The target was the bacterial flagellar export chaperone FliS.

Target sequence: MKNPIREYREVQIQTASQEQLILMMYAHAIKSIQTAREAMPGKKYDVVSNHIIKAQDIVTELMVSLKMEAGPIAQNLYRIYDYVNRRLIEANMKKNPQILDEIEKMLSTLHQTWEEMFKKLGPARDVSAEPGQAQPPGPTDAGGFSVSG

Starting minibinder sequence: MTEAEEFLESLKEKGMSKETIREFVRKMKKAVEELLEDDTDNEEPKEILEPLMKFLNEVEKLLQ

Predicted starting complex, target first:
Amino acid sequence: MKNPIREYREVQIQTASQEQLILMMYAHAIKSIQTAREAMPGKKYDVVSNHIIKAQDIVTELMVSLKMEAGPIAQNLYRIYDYVNRRLIEANMKKNPQILDEIEKMLSTLHQTWEEMFKKLGPARDVSAEPGQAQPPGPTDAGGFSVSG
Amino acid sequence: MTEAEEFLESLKEKGMSKETIREFVRKMKKAVEELLEDDTDNEEPKEILEPLMKFLNEVEKLLQ
Repeated sequence: MKNPIREYREVQIQTASQEQLILMMYAHAIKSIQTAREAMPGKKYDVVSNHIIKAQDIVTELMVSLKMEAGPIAQNLYRIYDYVNRRLIEANMKKNPQILDEIEKMLSTLHQTWEEMFKKLGPARDVSAEPGQAQPPGPTDAGGFSVSG
Repeated sequence: MTEAEEFLESLKEKGMSKETIREFVRKMKKAVEELLEDDTDNEEPKEILEPLMKFLNEVEKLLQ
């Protein structure tokens, strides 16, 4: 028999962590770029290439996510991510650390912006601020969370 | 309906308050400005970022 409370918690974590997943993806891509950058002076080009490819894979996952929720902001982010991936290919081909510095700055600026916004929205905090009215279980509406159109 | 109006309505449908939407736009504009100040010689980021800045300005006007 499955534990219903554990199953409920797993669903809540998946729903509440979508924003945290995005932040973790940015952090991992940035870390991979930094690792590749740090490996260039020692000419460890297998490490450089592996970590650039890891960053590209992560950025591609971000692009796929945006495609599903298209809108003007998502369309522009898609174009930024496409640019990032093309520059990462060039950085890997040329072993050019300054391209990595450019891309790290772009991703870090976006990461900080999302992090500041998600803290203000506080996905877990919004859920806990609103749950006092969930009278059939399910809605996170605590009375102030509902928006009437 | 303009793209800015549709975007604003979609955020309101997700339950974002007008003040939260203003802060989102402000933070996005700051990020775009920081990226536009990059001293890279590549013009492609500007071609992506300037239309985004224009769009953010349009949303900001609707929030006034």

All structures and outcomes described here came from computational prediction, and none has been tested experimentally.

The first step introduced L52E into the starting design, which served as the initial template, and the predicted effect was strongly negative. L52, in the binder's third helix, had rested against target N76. With glutamate there, the binder could no longer be placed reliably, possibly because a charge is costly to bury where a hydrophobic side chain had been.

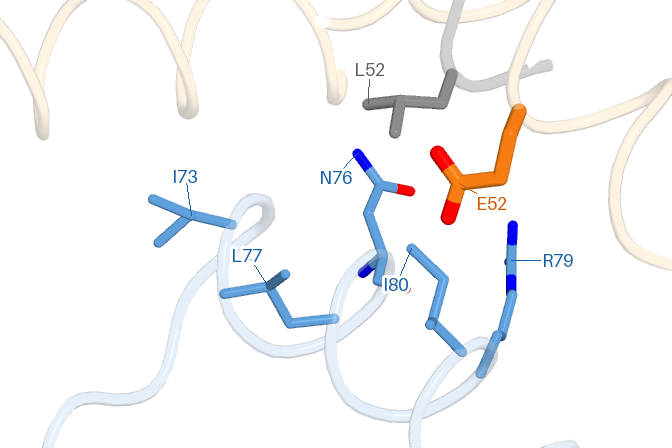
L52E near target I73, N76 and I80, with the old side chain in gray, the new one in orange and target residues in blue. The close-ups each come from a single predicted structure, whose polar contacts are dashed; the text counts only contacts that most of the models share.

T40K, in the loop between the binder's second and third helices, ranked worse than the template. T40 had made no consistent contact with FliS, yet the lysine variant had no dependable binding mode. The contacts did not explain this result.

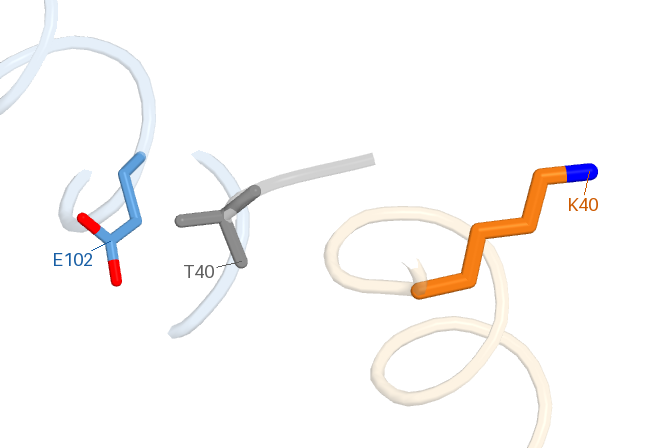
T40K and target E102, with the variant superimposed on the earlier design's pose.

In the same loop, N42W was predicted to be highly damaging. N42 had formed a hydrogen bond with target Y83, whereas the position of the tryptophan variant on FliS was uncertain. A bulky, largely nonpolar ring was probably a poor substitute for a small amide at this site.

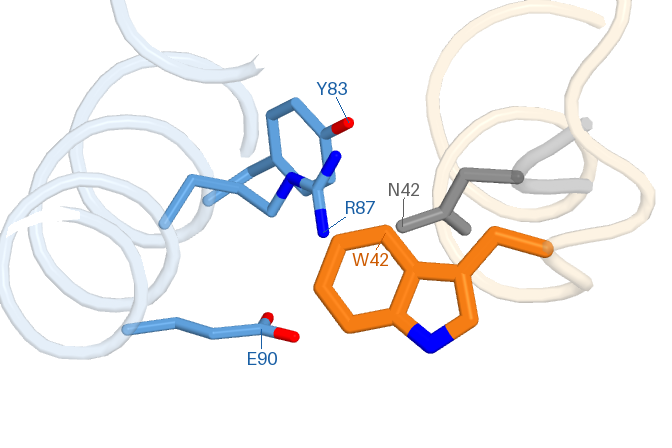
N42W beside target Y83, R87 and E90.

With N42Q, predicted binding was improved. Glutamine gave up the hydrogen bond to target Y83 and lay against target R87. Elsewhere, binder M28 gained contact with target M117, and binder L52 with target I73. Keeping the amide while extending it by one methylene may have let the loop reach R87 and the helices settle more closely. The variant became the template.

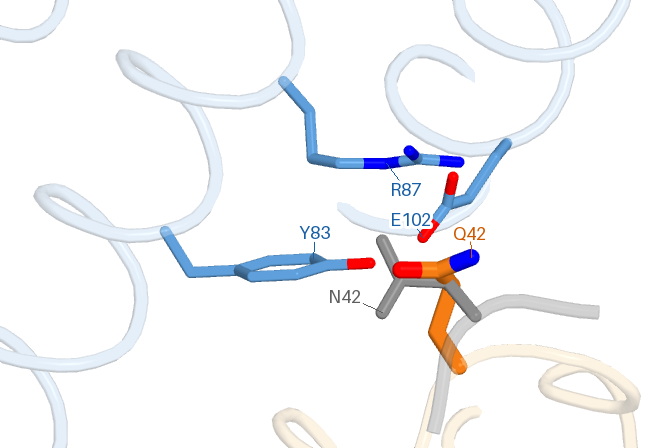
N42Q with target Y83, R87 and E102.

The next step, L52M in the third helix, ranked better. Methionine touched the same target residues as leucine, I73 and N76, while binder L56 now also reached I73 and binder K27 was no longer close to the like charge of target K120. Unlike glutamate, methionine kept the site hydrophobic, and its flexible, unbranched chain may have fitted the surface more easily than leucine. L52M was carried forward alongside N42Q.

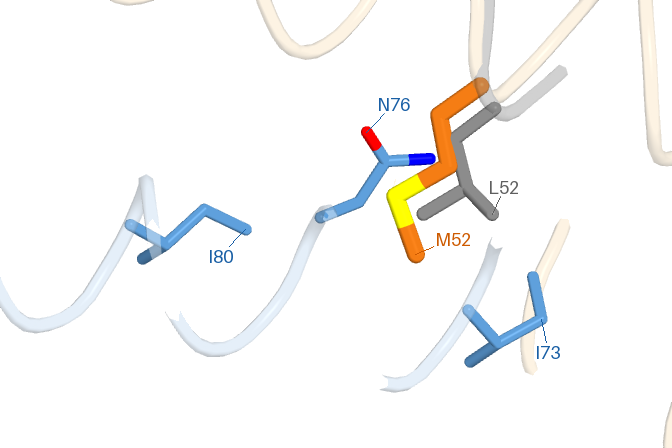
L52M with target I73, N76 and I80.

L49Y, also in the third helix, had a large negative predicted effect. Leucine had only grazed target I80, and tyrosine made fuller contact with it. However, the binder moved on the target, separating binder M28, E34 and L56 from target M117, T109 and I73, respectively. The larger ring appeared to gain its local contact at the expense of the wider fit.

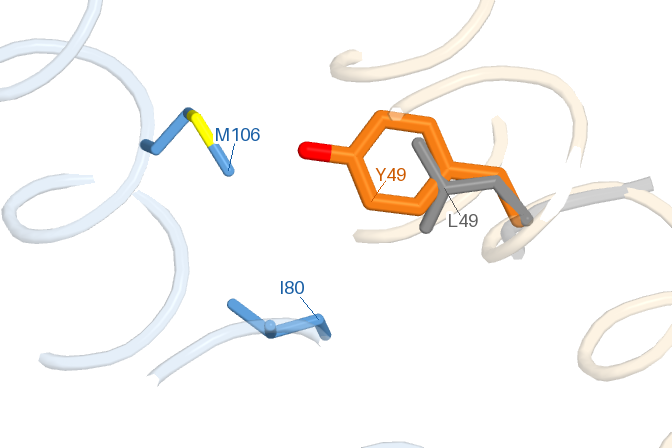
L49Y near target I80 and M106.

Predicted binding was sharply reduced by E44A. Near the start of the third helix, binder E44 had leaned against target Y83 and formed a salt bridge with target R86. Alanine has neither the reach nor the charge for these interactions, which plausibly explained why no trustworthy arrangement of the complex emerged.

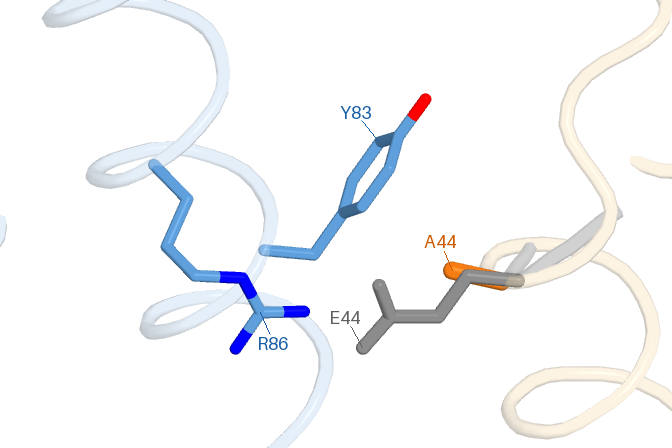
E44A with target Y83 and R86.

L35R, in the binder's second helix, ranked far worse than the template. Leucine had been nestled against target M106 and T109, and the arginine variant could not be docked with any certainty. This patch probably favored a hydrophobic partner and was ill suited to a long, charged side chain.

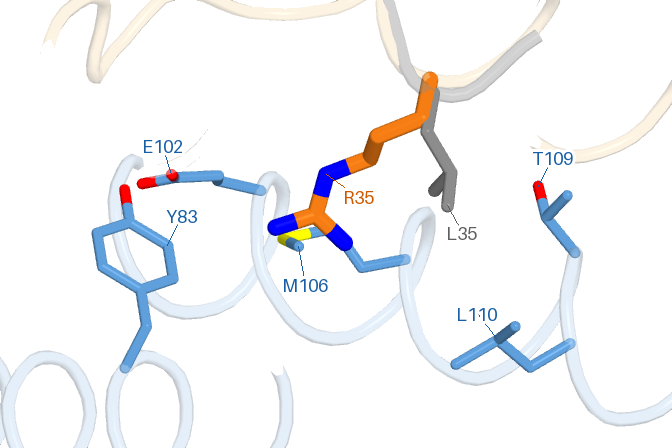
L35R near target M106, T109 and L110, with the variant overlaid on the earlier design's pose.

The predicted effect of F7L, in the binder's first helix, was negative. Phenylalanine had rested on target I73, but leucine made only marginal contact, and binder L56 also lost touch with I73. Since both side chains are hydrophobic, the size and flat face of the aromatic ring were the likely advantage.

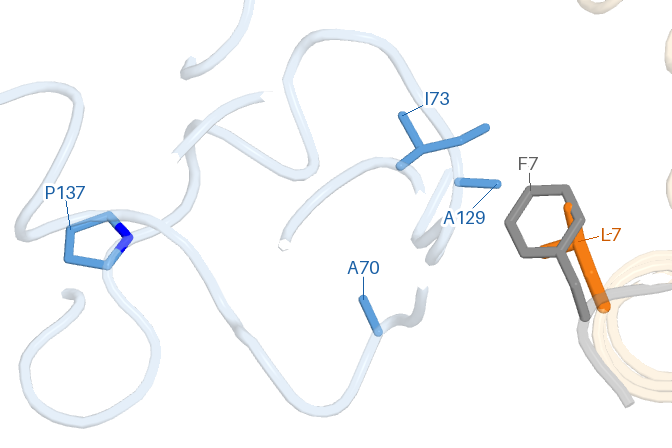
F7L with target A70, I73, A129 and P137.

E34Y, in the second helix, was predicted to be damaging. Tyrosine retained the glutamate's contact with target T109 and also reached target K105. In the adjoining binder loop, however, T40 lost the hydrogen bond to target E102 that it made in the current template, and Q42 lost contact with target Y83. Accommodating the ring may have disturbed this loop.

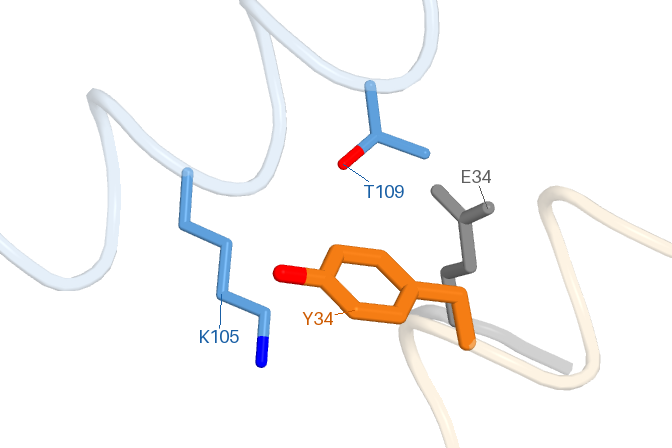
E34Y with target K105 and T109.

Reversing the charge at binder position 44 with E44K greatly reduced predicted binding. The glutamate had engaged target Y83 and R86, whereas the lysine variant had no well-defined placement. Lysine is long enough to reach the tyrosine, but it cannot form the salt bridge and would be expected to repel R86.

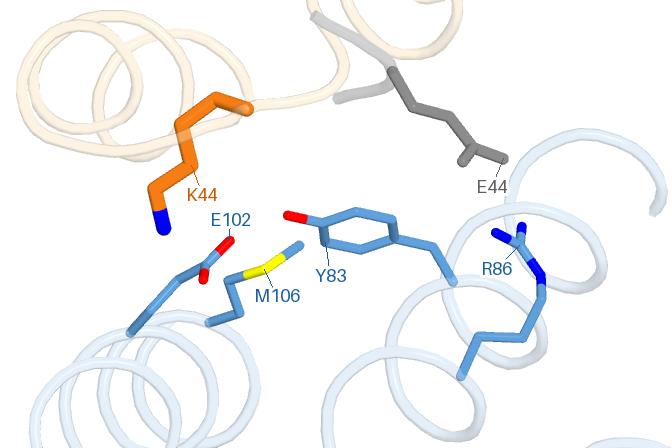
E44K near target Y83 and R86, with the variant superimposed on the earlier design's pose.

K14F, at the end of the binder's first helix, ranked much worse. Lysine had brushed target A134, while phenylalanine made similarly faint contact with target R125 and E130. Farther away, binder E34 lost contact with target T109. The ring found no substantial surface to cover, but these small changes did not account for the size of the effect.

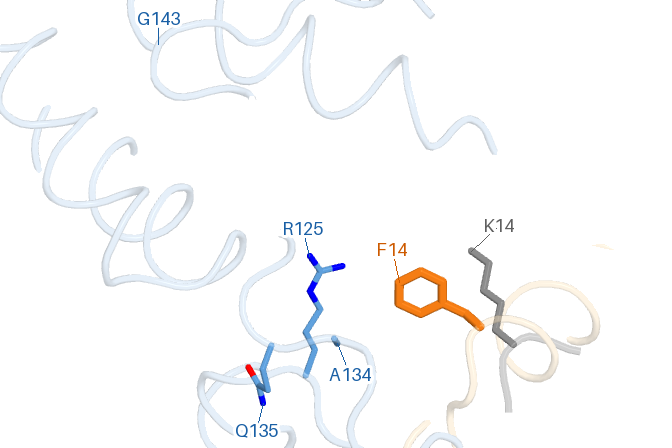
K14F near target R125, A134 and Q135.

For E44R, the predicted effect was strongly negative. The glutamate's contacts with target Y83 and R86 gave way to a complex that could not be modelled reliably. Arginine would set another positive charge beside R86. Together with the alanine and lysine results, this suggested that the site depended on a negative charge, which side-chain length alone could not replace.

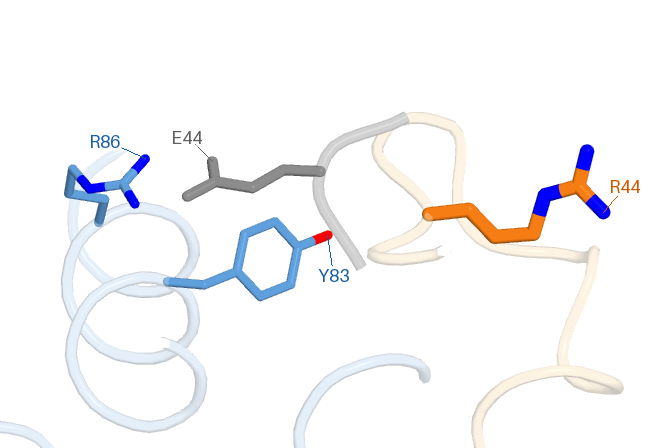
E44R near target Y83 and R86, with the variant overlaid on the earlier design's pose.

D38N, in the loop after the binder's second helix, was predicted to be advantageous. Asparagine preserved the aspartate's contact with target K105 and added a hydrogen bond to the backbone of target E102. Binder D41 also gained a salt bridge with target R87, although binder L56 drew away from target I73. An amide can donate a hydrogen bond where a carboxylate cannot, and removing a negative charge near E102 may also have helped the loop settle. D38N joined N42Q and L52M in the template.

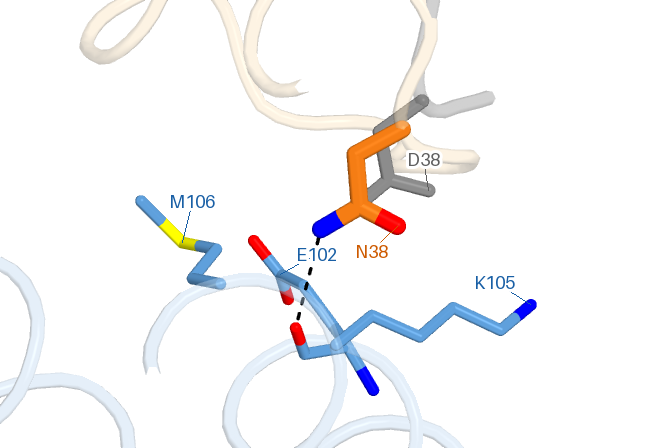
D38N with target E102, K105 and M106.

Q42L, in that same loop, ranked far worse than the updated template. Glutamine had touched both Y83 and R87 of the target, and leucine kept only R87. The surrounding polar interactions also disappeared: the hydrogen bonds from binder N38 and T40 to target E102, and the salt bridge from binder D41 to R87. As with tryptophan earlier, a hydrophobic side chain seemed unable to support the loop's arrangement against FliS.

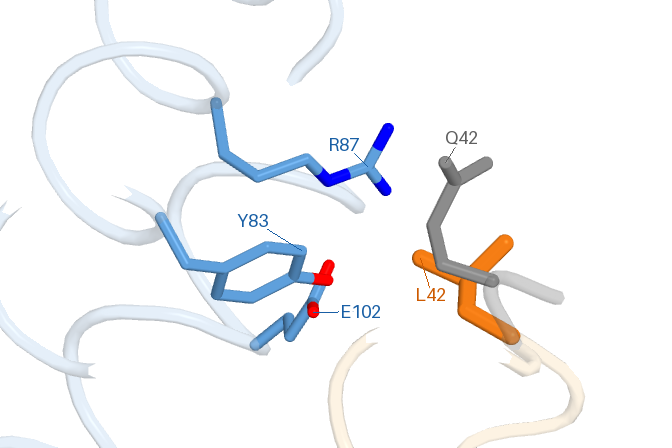
Q42L with target Y83, R87 and E102.

M16A, in the loop between the binder's first and second helices, left predicted binding essentially unchanged. Methionine had lain along target A134, P136 and P137. Alanine reached only P137, and binder F24 lost its own contact with that proline. Tolerance of these losses suggested that this probably flexible stretch of FliS contributed little. The template kept M16.

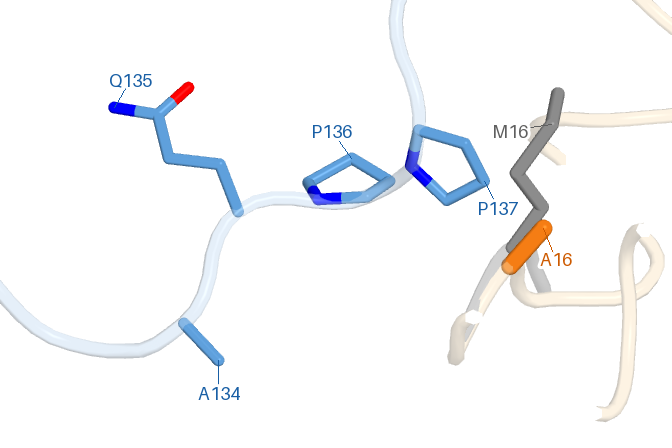
M16A alongside target residues A134 to P137.

T40K, now made in the template carrying D38N, N42Q and L52M, was predicted to be severely damaging. Here threonine rested against target E102 and hydrogen-bonded to it, while lysine found no lasting partner despite its complementary charge. Binder N38 lost its interactions with target E102 and K105, and binder M16 left target A134. Binder L35 and D39 gained contacts with target L110 and M106, respectively, but D39 also came close to the like charge of E102. Since lysine had also ranked worse when T40 had no steady partner, it may have been unfavorable for the loop's shape, beyond removing a hydrogen bond.

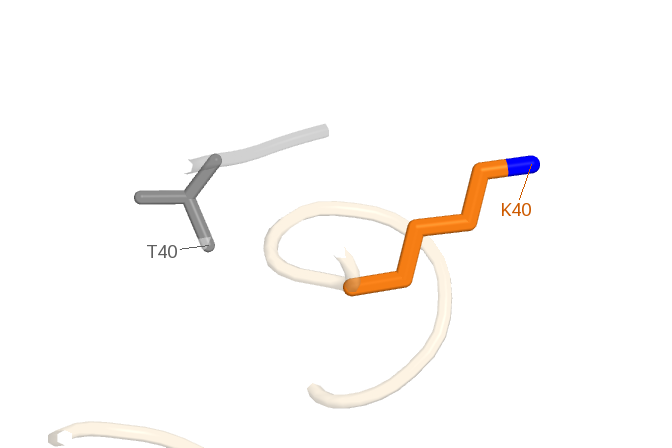
T40K, with the old binder superimposed on the new pose and no target residue near enough to be drawn.

L35N, in the second helix, caused a large reduction in predicted binding. Leucine had spanned target M106 and T109, whereas asparagine touched only M106, and binder M28 lost contact with target M117. Both a long charged residue and a short neutral polar one had now ranked far below leucine, pointing to a need for hydrophobic bulk at this position.

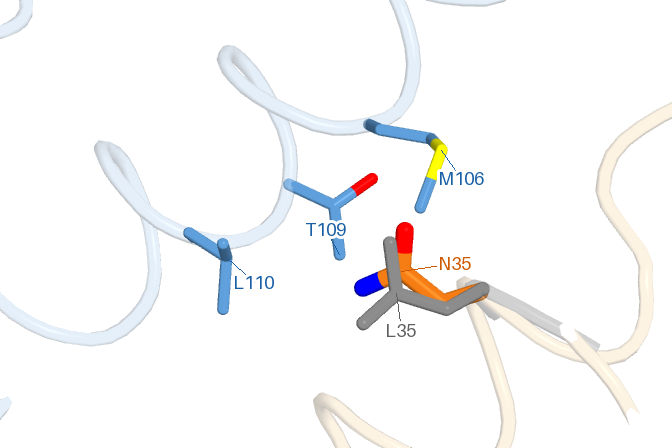
L35N with target M106, T109 and L110.

The best design overall combined D38N, N42Q and L52M. It ranked far better than the starting design, and its interface was predicted with confidence.

Final minibinder sequence: MTEAEEFLESLKEKGMSKETIREFVRKMKKAVEELLENDTDQEEPKEILEPMMKFLNEVEKLLQ

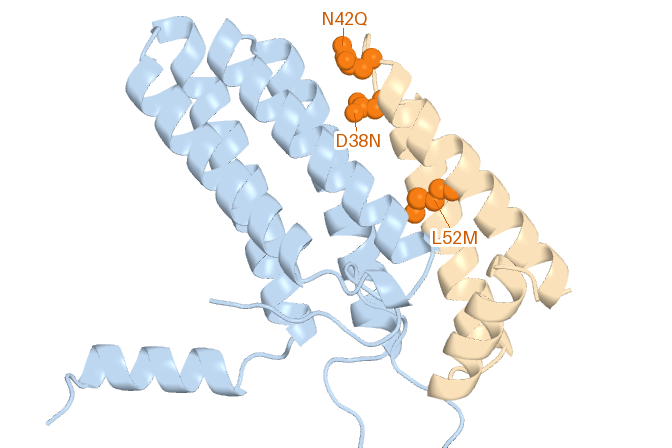
The whole final complex, with FliS in pale blue, the binder in pale orange and the side chains that differ from the start as orange spheres.

Taken together, the predictions favored a binder that set well-fitted hydrophobic side chains against the FliS helices. These were an aromatic ring at binder position 7 for target I73, methionine at 52 for target I73 and N76, and leucine at 35 for target M106 and T109. Binder F24, M28, I48 and F55 extended this surface over target M117, W114, I80 and P72, although their preferences were not tested.

Around target Y83, R86, R87 and E102, the predictions favored specific polar residues in the binder. Position 44 called for a negative charge facing R86, position 42 for glutamine against Y83 and R87, and positions 38 and 40 for asparagine and threonine as hydrogen-bond partners of E102. Binder D41 paired with R87, but was not itself varied.

The predictions argued against charge at binder positions 35 and 52, a small polar residue at 35, leucine at 7, hydrophobic residues at 42, lysine at 40, and loss or reversal of the charge at 44. Aromatic substitutions at 14, 34 and 49 were also disfavored, the latter two despite adding local contact, whereas shortening the side chain at 16 was tolerated. Additional contact appeared useful only when the hydrophobic surface and the polar loop both stayed seated on the target.